# Minibinder mutations against a phosphoribosyltransferase domain-containing protein

The target is a phosphoribosyltransferase domain-containing protein.

Target sequence: MKFRNRVDAGNLLADRLAKTEHRPAIVLGIPRGGIIVADIVARKLGTDFDIVIPRKLGAPENEELAIGAVMEDGTSYINSYMVNALRVPPDYIENEMARQVREITRRSAAYRKSVSYSIAGKNAILVDDGIATGATVIASARWARKRNPSRLIVAVPVAPPQSVDVLEQEVDSVIVLHTPQDFASVGQFYEEFEPVSDDQVMQIMRSRGLL

Starting minibinder: MKFKNLSPKERDELFEEFLKFLDEKYEKMGKEERAEFFKELIKALEFQNFEQFPYFGEFIEEREKRRR

Co-folded model of the target and the binder:
Amino acid sequence: MKFRNRVDAGNLLADRLAKTEHRPAIVLGIPRGGIIVADIVARKLGTDFDIVIPRKLGAPENEELAIGAVMEDGTSYINSYMVNALRVPPDYIENEMARQVREITRRSAAYRKSVSYSIAGKNAILVDDGIATGATVIASARWARKRNPSRLIVAVPVAPPQSVDVLEQEVDSVIVLHTPQDFASVGQFYEEFEPVSDDQVMQIMRSRGLL
Amino acid sequence: MKFKNLSPKERDELFEEFLKFLDEKYEKMGKEERAEFFKELIKALEFQNFEQFPYFGEFIEEREKRRR
Repeated sequence: MKFRNRVDAGNLLADRLAKTEHRPAIVLGIPRGGIIVADIVARKLGTDFDIVIPRKLGAPENEELAIGAVMEDGTSYINSYMVNALRVPPDYIENEMARQVREITRRSAAYRKSVSYSIAGKNAILVDDGIATGATVIASARWARKRNPSRLIVAVPVAPPQSVDVLEQEVDSVIVLHTPQDFASVGQFYEEFEPVSDDQVMQIMRSRGLL
Repeated sequence: MKFKNLSPKERDELFEEFLKFLDEKYEKMGKEERAEFFKELIKALEFQNFEQFPYFGEFIEEREKRRR
């Protein structure tokens, strides 16, 4: 199964969510690519919309290897098995978290005009264009949970079964259109998967009056 | 034994034992074998499915023999 592009995936995901979602709801998109999917879902369901900004924590000497993820308030997910196996120093983790929180703050100021979120009492639906390992989605889920939603839902077009299993421990429901056993990257399940720019994110936020 | 059925504390303790077991295996590996070992271990850790890592089965079998 391949989606044509993020718009196609968003339409299909919205159709699935329409069968089971109850109002009031807010769709929370994960930048950058997840915003395209989330925008479509929110428009088709007639929900509130905003973005959440996680960032991966990189391993020492290999920043492409994620050891966790963090949110702007310091809420985090740490892959303790990875940290233990690589013997990552605690001081490194603290420094990496601080570095990534500063970058989140910078991105938040660029993408959003408000400093607050309207999540409490709503069905919060975290949306991305797909899930590989789930680090950023887990951190986002923990962050969202602290804001007292009525329910916390993760909805994505594609994720491997083991990542779904992990996420089911963090949220009330996980909705996935395609759960392939053979998973290398999110992009392999899209015919068109071009990088999404900051300008594209800002255009969506402006169109909604959120920037 | 299902790893996911253990408490968080039990999982942490089991994983620490597993790392010690792996250290012993690692010391006996050649350079090329070590590179492949780390590649597979990292992949298993990223996806949190290290139960499928080849040495995990051997570790569990050896651990269960000691506890009889």

All structures and binding effects here are computed predictions, not experimental measurements.

## F3M/D23M

What does F3M/D23M do to the starting design?

Result: It scores far below the start, which remains the running best. Binder Phe3 rests against target Tyr81, while binder Asp23 has no lasting contact. The variant cannot be placed confidently on the target. Losing an aromatic partner for Tyr81 may matter, but neither mutation is tested alone.

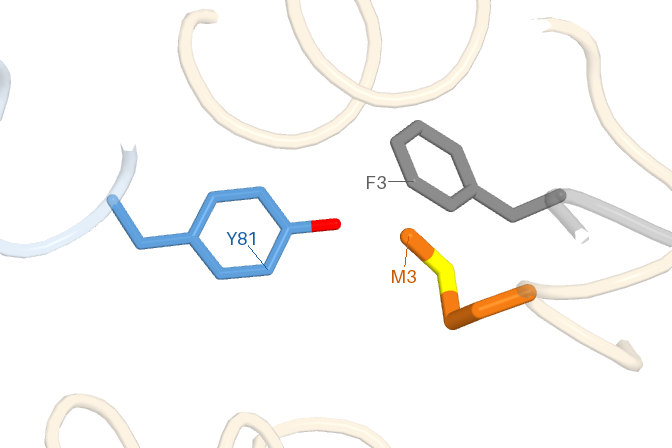
F3M beside target Tyr81, with the old side chain gray, the new one orange and the target blue. Here and below, any dashes link polar atoms that lie close in one sampled model; some don't hold up in repeat predictions, and the text doesn't count them.

## E16A/R67K

How does E16A/R67K compare with the start?

Result: The two score about level, and the start is kept. Binder Glu16 only grazes target Asn84, and neither Ala16 nor either residue at binder position 67 holds a target contact. Binder Gln48 also loses its packing against target Val166, apparently at little cost.

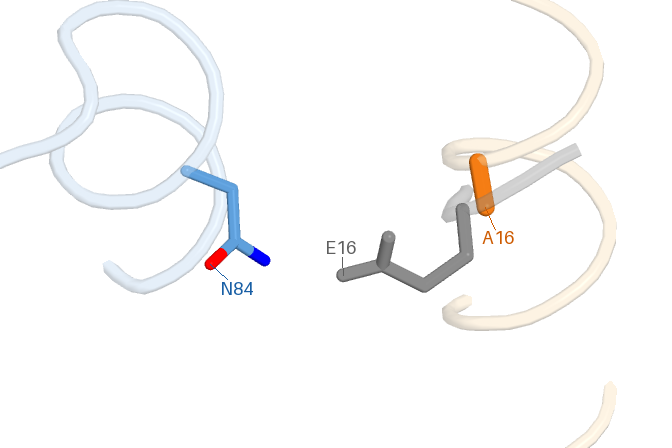
E16A beside target Asn84.

## R11Y/L45F

Is R11Y/L45F expected to help or hurt?

Result: It is expected to hurt badly and is dropped. Binder Leu45 packs against target Tyr81 and Met82 while its backbone hydrogen-bonds to Asn79; binder Arg11 just brushes Tyr81. No reliable binding arrangement emerges for the variant. Phenylalanine may be too bulky beside that backbone bond, though the new tyrosine could share the blame.

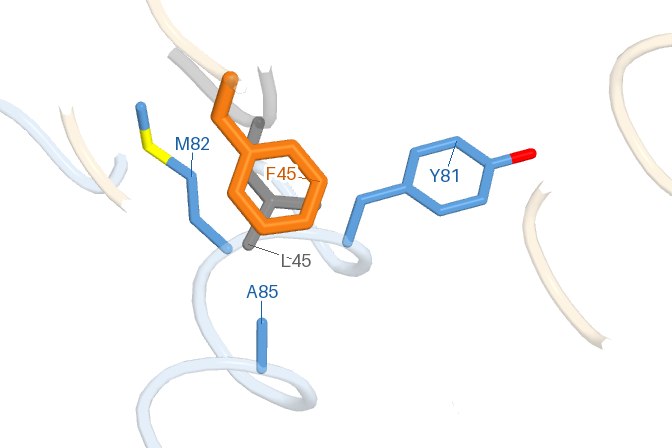
L45F with target Tyr81, Met82 and Ala85.

## D23E/F47Q

What follows from D23E/F47Q?

Result: The pair is predicted to diminish binding greatly, so the start stands. Binder Phe47 lies against target Ala132, Thr133, Pro160, Gln162 and Phe183, whereas binder Asp23 has no steady partner. The variant's placement is uncertain, but polar glutamine is probably a poor substitute for a ring on this largely nonpolar patch.

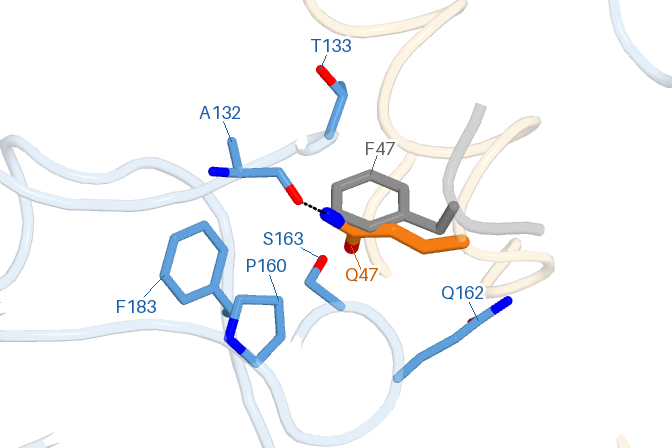
F47Q among target Ala132, Thr133, Pro160, Gln162 and Phe183.

## Q48P/I60V

Where does Q48P/I60V land?

Result: It scores below the start and is set aside. Binder Gln48, in a loop, hydrogen-bonds to target Tyr77 and touches Val166; binder Ile60 makes no regular contact. The variant yields no dependable complex. Proline lacks glutamine's hydrogen-bonding side chain and restricts the backbone, either of which could be responsible.

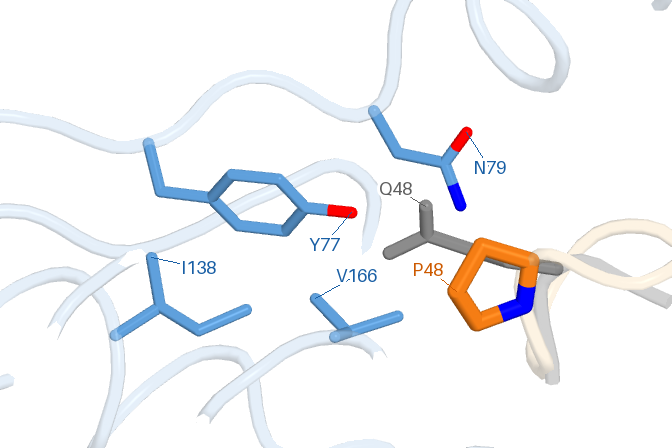
Q48P with target Tyr77, Asn79, Ile138 and Val166.

## F15I/E46F

How does the design fare with F15I/E46F?

Result: It scores far below the start, and neither mutation is kept. Binder Phe15 meets target Tyr81 and Asn84, and binder Glu46 lies along target Leu65 and Met82. With no trustworthy placement for the variant, lost ring packing at 15 and crowding at 46 both remain possible causes.

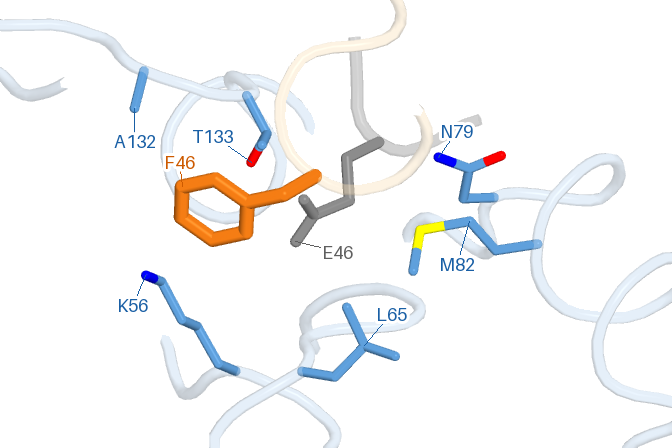
E46F with target Lys56, Leu65, Asn79, Met82 and Thr133.

## E16T/L45V

What is the effect of E16T/L45V?

Result: It is predicted to boost binding and becomes the running best. Binder Thr16 hydrogen-bonds to target Asn84, which glutamate only skimmed. Binder Val45 keeps leucine's backbone bond to target Asn79 and its packing against Tyr81 and Met82.

The binder's first helix also gains contacts: Arg11 with target Tyr81, Phe15 with target Ala85, and a hydrogen bond from Asp12 to target Ser80. The shorter side chains may let this helix settle closer, although their contributions cannot be separated.

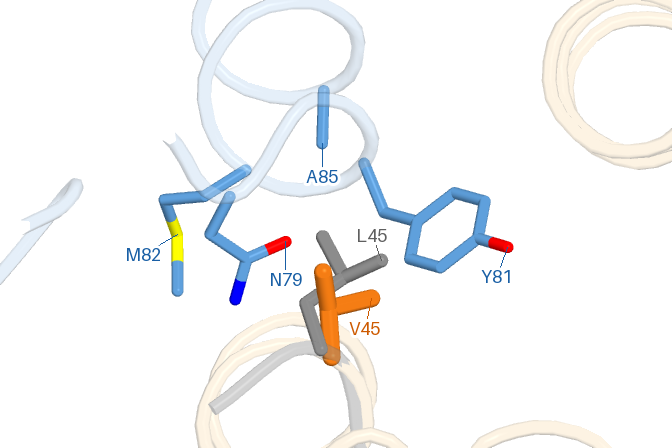
L45V with target Asn79, Tyr81, Met82 and Ala85.

## F3M/F38L

What happens when F3M/F38L is added?

Result: This variant is expected to hurt and is not retained. Binder Met3 only brushes target Tyr81, where phenylalanine packed. Binder Leu38 loses Phe38's faint contact with target Ala85 and Leu86, and binder Glu46 comes off target Leu65. Giving up both rings seems to thin the nonpolar packing.

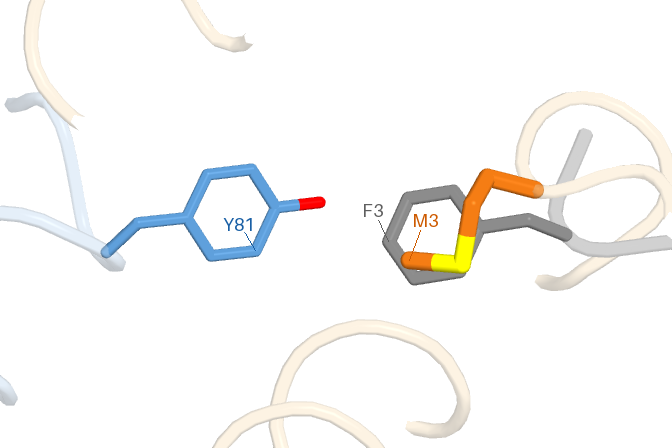
F3M next to target Tyr81.

## E36K/F38W

How does E36K/F38W compare with the running best?

Result: It scores above it and takes its place. Binder Trp38 packs against target Leu86, which phenylalanine scarcely reached, while binder position 36 has no steady contact before or after. The larger ring plausibly covers the leucine better, though the charge reversal may also contribute.

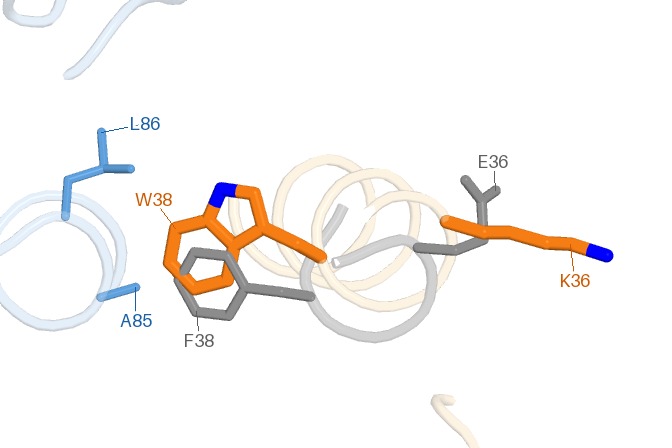
F38W/E36K with target Ala85 and Leu86.

## V45A/E46Q

Which way does V45A/E46Q move the prediction?

Result: It is predicted to diminish binding sharply and is discarded. Binder Val45 sits against target Tyr81 and Met82, and binder Glu46 now spans target Leu65, Met82 and Thr133. The variant has no convincing fit. It removes both nonpolar bulk and a negative charge, and either loss could matter.

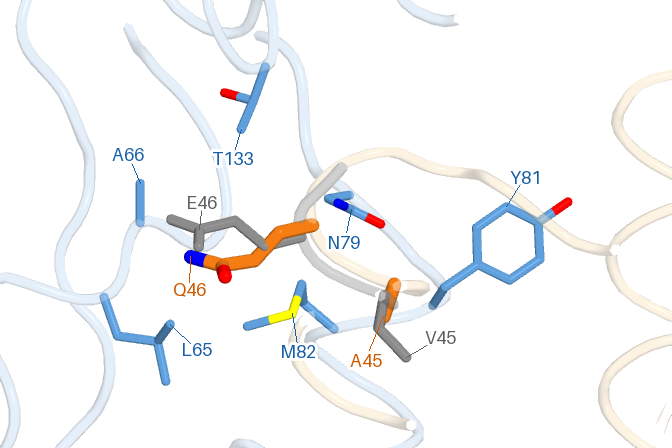
V45A/E46Q with target Leu65, Asn79, Tyr81, Met82 and Thr133.

## V45A/N49D

What does V45A/N49D do?

Result: It scores far below the running best, which stays. Besides trimming binder Val45, it puts a charge on binder position 49, where asparagine rests against target Gln162. How the variant would sit is unresolved, so its contacts offer no explanation.

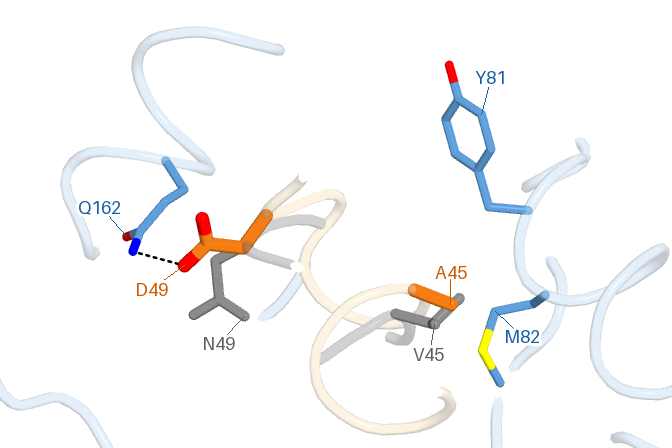
V45A/N49D with target Tyr81, Met82 and Gln162.

## E46Q/N49D

How does the combination E46Q/N49D fare?

Result: It is expected to hurt greatly and is left behind. Binder Gln46 keeps target Leu65 and Met82 but loses Thr133. Binder Asp49 still touches target Gln162 and adds a hydrogen bond to it. These modest shifts do not explain so large a drop; moving a negative charge from 46 to 49 may be unfavorable.

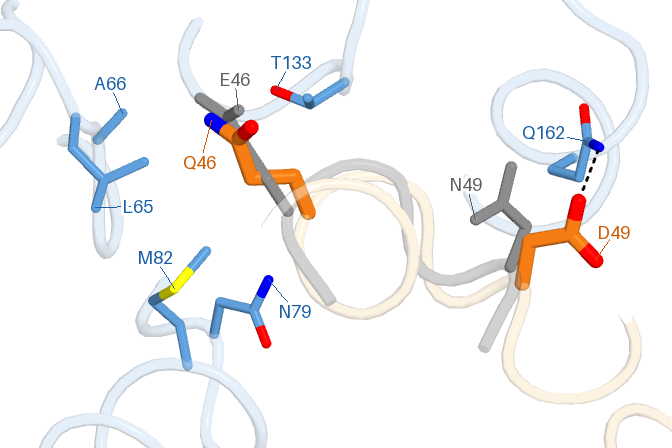
E46Q/N49D with target Leu65, Met82, Thr133 and Gln162.

## Y26K/V45A

Does Y26K/V45A change the prediction?

Result: It scores below the running best and is not adopted. Binder Ala45 retains valine's partners, and binder position 26 still has no regular contact. Binder Asp23 gains a salt bridge to target Arg87, but binder Thr16 loses its hydrogen bond to target Asn84. All three variants containing V45A fall short, suggesting that alanine is too small, though it is never tested alone.

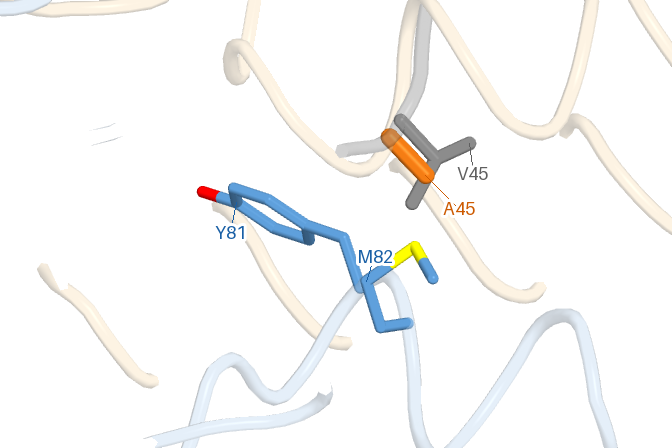
V45A with target Tyr81 and Met82.

## P8Q/R11K

What comes of P8Q/R11K?

Result: The pair is expected to help and joins the running best. Binder Pro8 has no steady contact, whereas Gln8 hydrogen-bonds to target Ser80 and Tyr81. Binder Lys11 lies against Tyr81 as arginine did. Glutamine's amide suits these hydroxyl-bearing residues and may explain the gain, but the two mutations are not separated.

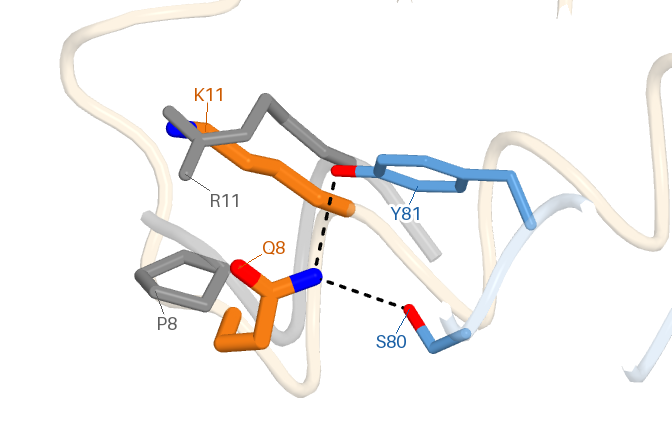
P8Q/R11K with target Ser80 and Tyr81.

## F15Y/F47Q

Where does F15Y/F47Q stand against the running best?

Result: It scores far below it and is dropped. Binder Phe15 packs against target Tyr81, Asn84 and Ala85, and binder Phe47 against target Ala132, Thr133, Pro160 and Phe183. Both positions become more polar, and the variant cannot be positioned reliably. Both F47Q variants fall steeply, which points toward the lost ring without clearing the added hydroxyl at 15.

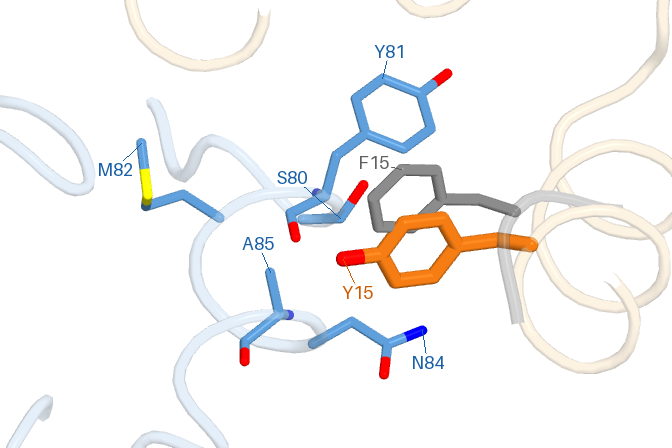
F15Y, overlaid on the earlier design's pose, with target Ser80, Tyr81, Met82, Asn84 and Ala85.

## The design and its interface

The overall best carries P8Q/R11K/E16T/E36K/F38W/L45V. It scores far above the start, with a confidently predicted interface.

Final sequence: MKFKNLSQKEKDELFTEFLKFLDEKYEKMGKEERAKFWKELIKAVEFQNFEQFPYFGEFIEEREKRRR

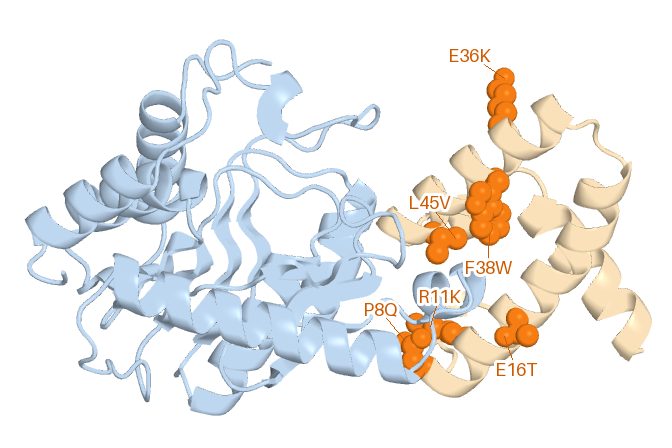
The final complex, with the target pale blue, the binder pale orange and side chains that differ from the start as orange spheres.

What does this target want from a binder?

The predictions favor nonpolar cover for the target helix bearing Tyr81, Met82, Ala85 and Leu86. Binder Phe15, Leu19, Ile42 and Phe50 supply it, along with a large ring at 38 and a medium, branched side chain at 45, whose backbone bonds to target Asn79. Binder Phe47 provides an aromatic face for a second patch around target Pro160 and Phe183.

They also favor polar partners around this packing: binder Gln8 and Asp12 for target Ser80, binder Thr16 for target Asn84, and binder Gln48 for target Tyr77. The binder's Glu46 and neutral Asn49 appear best left together.

Because the mutations come in pairs, individual cautions are inferences. In the binder, the predictions disfavor removing the rings at 3, 15, 38 or 47, placing alanine or phenylalanine at 45, replacing Glu46, and putting proline at 48.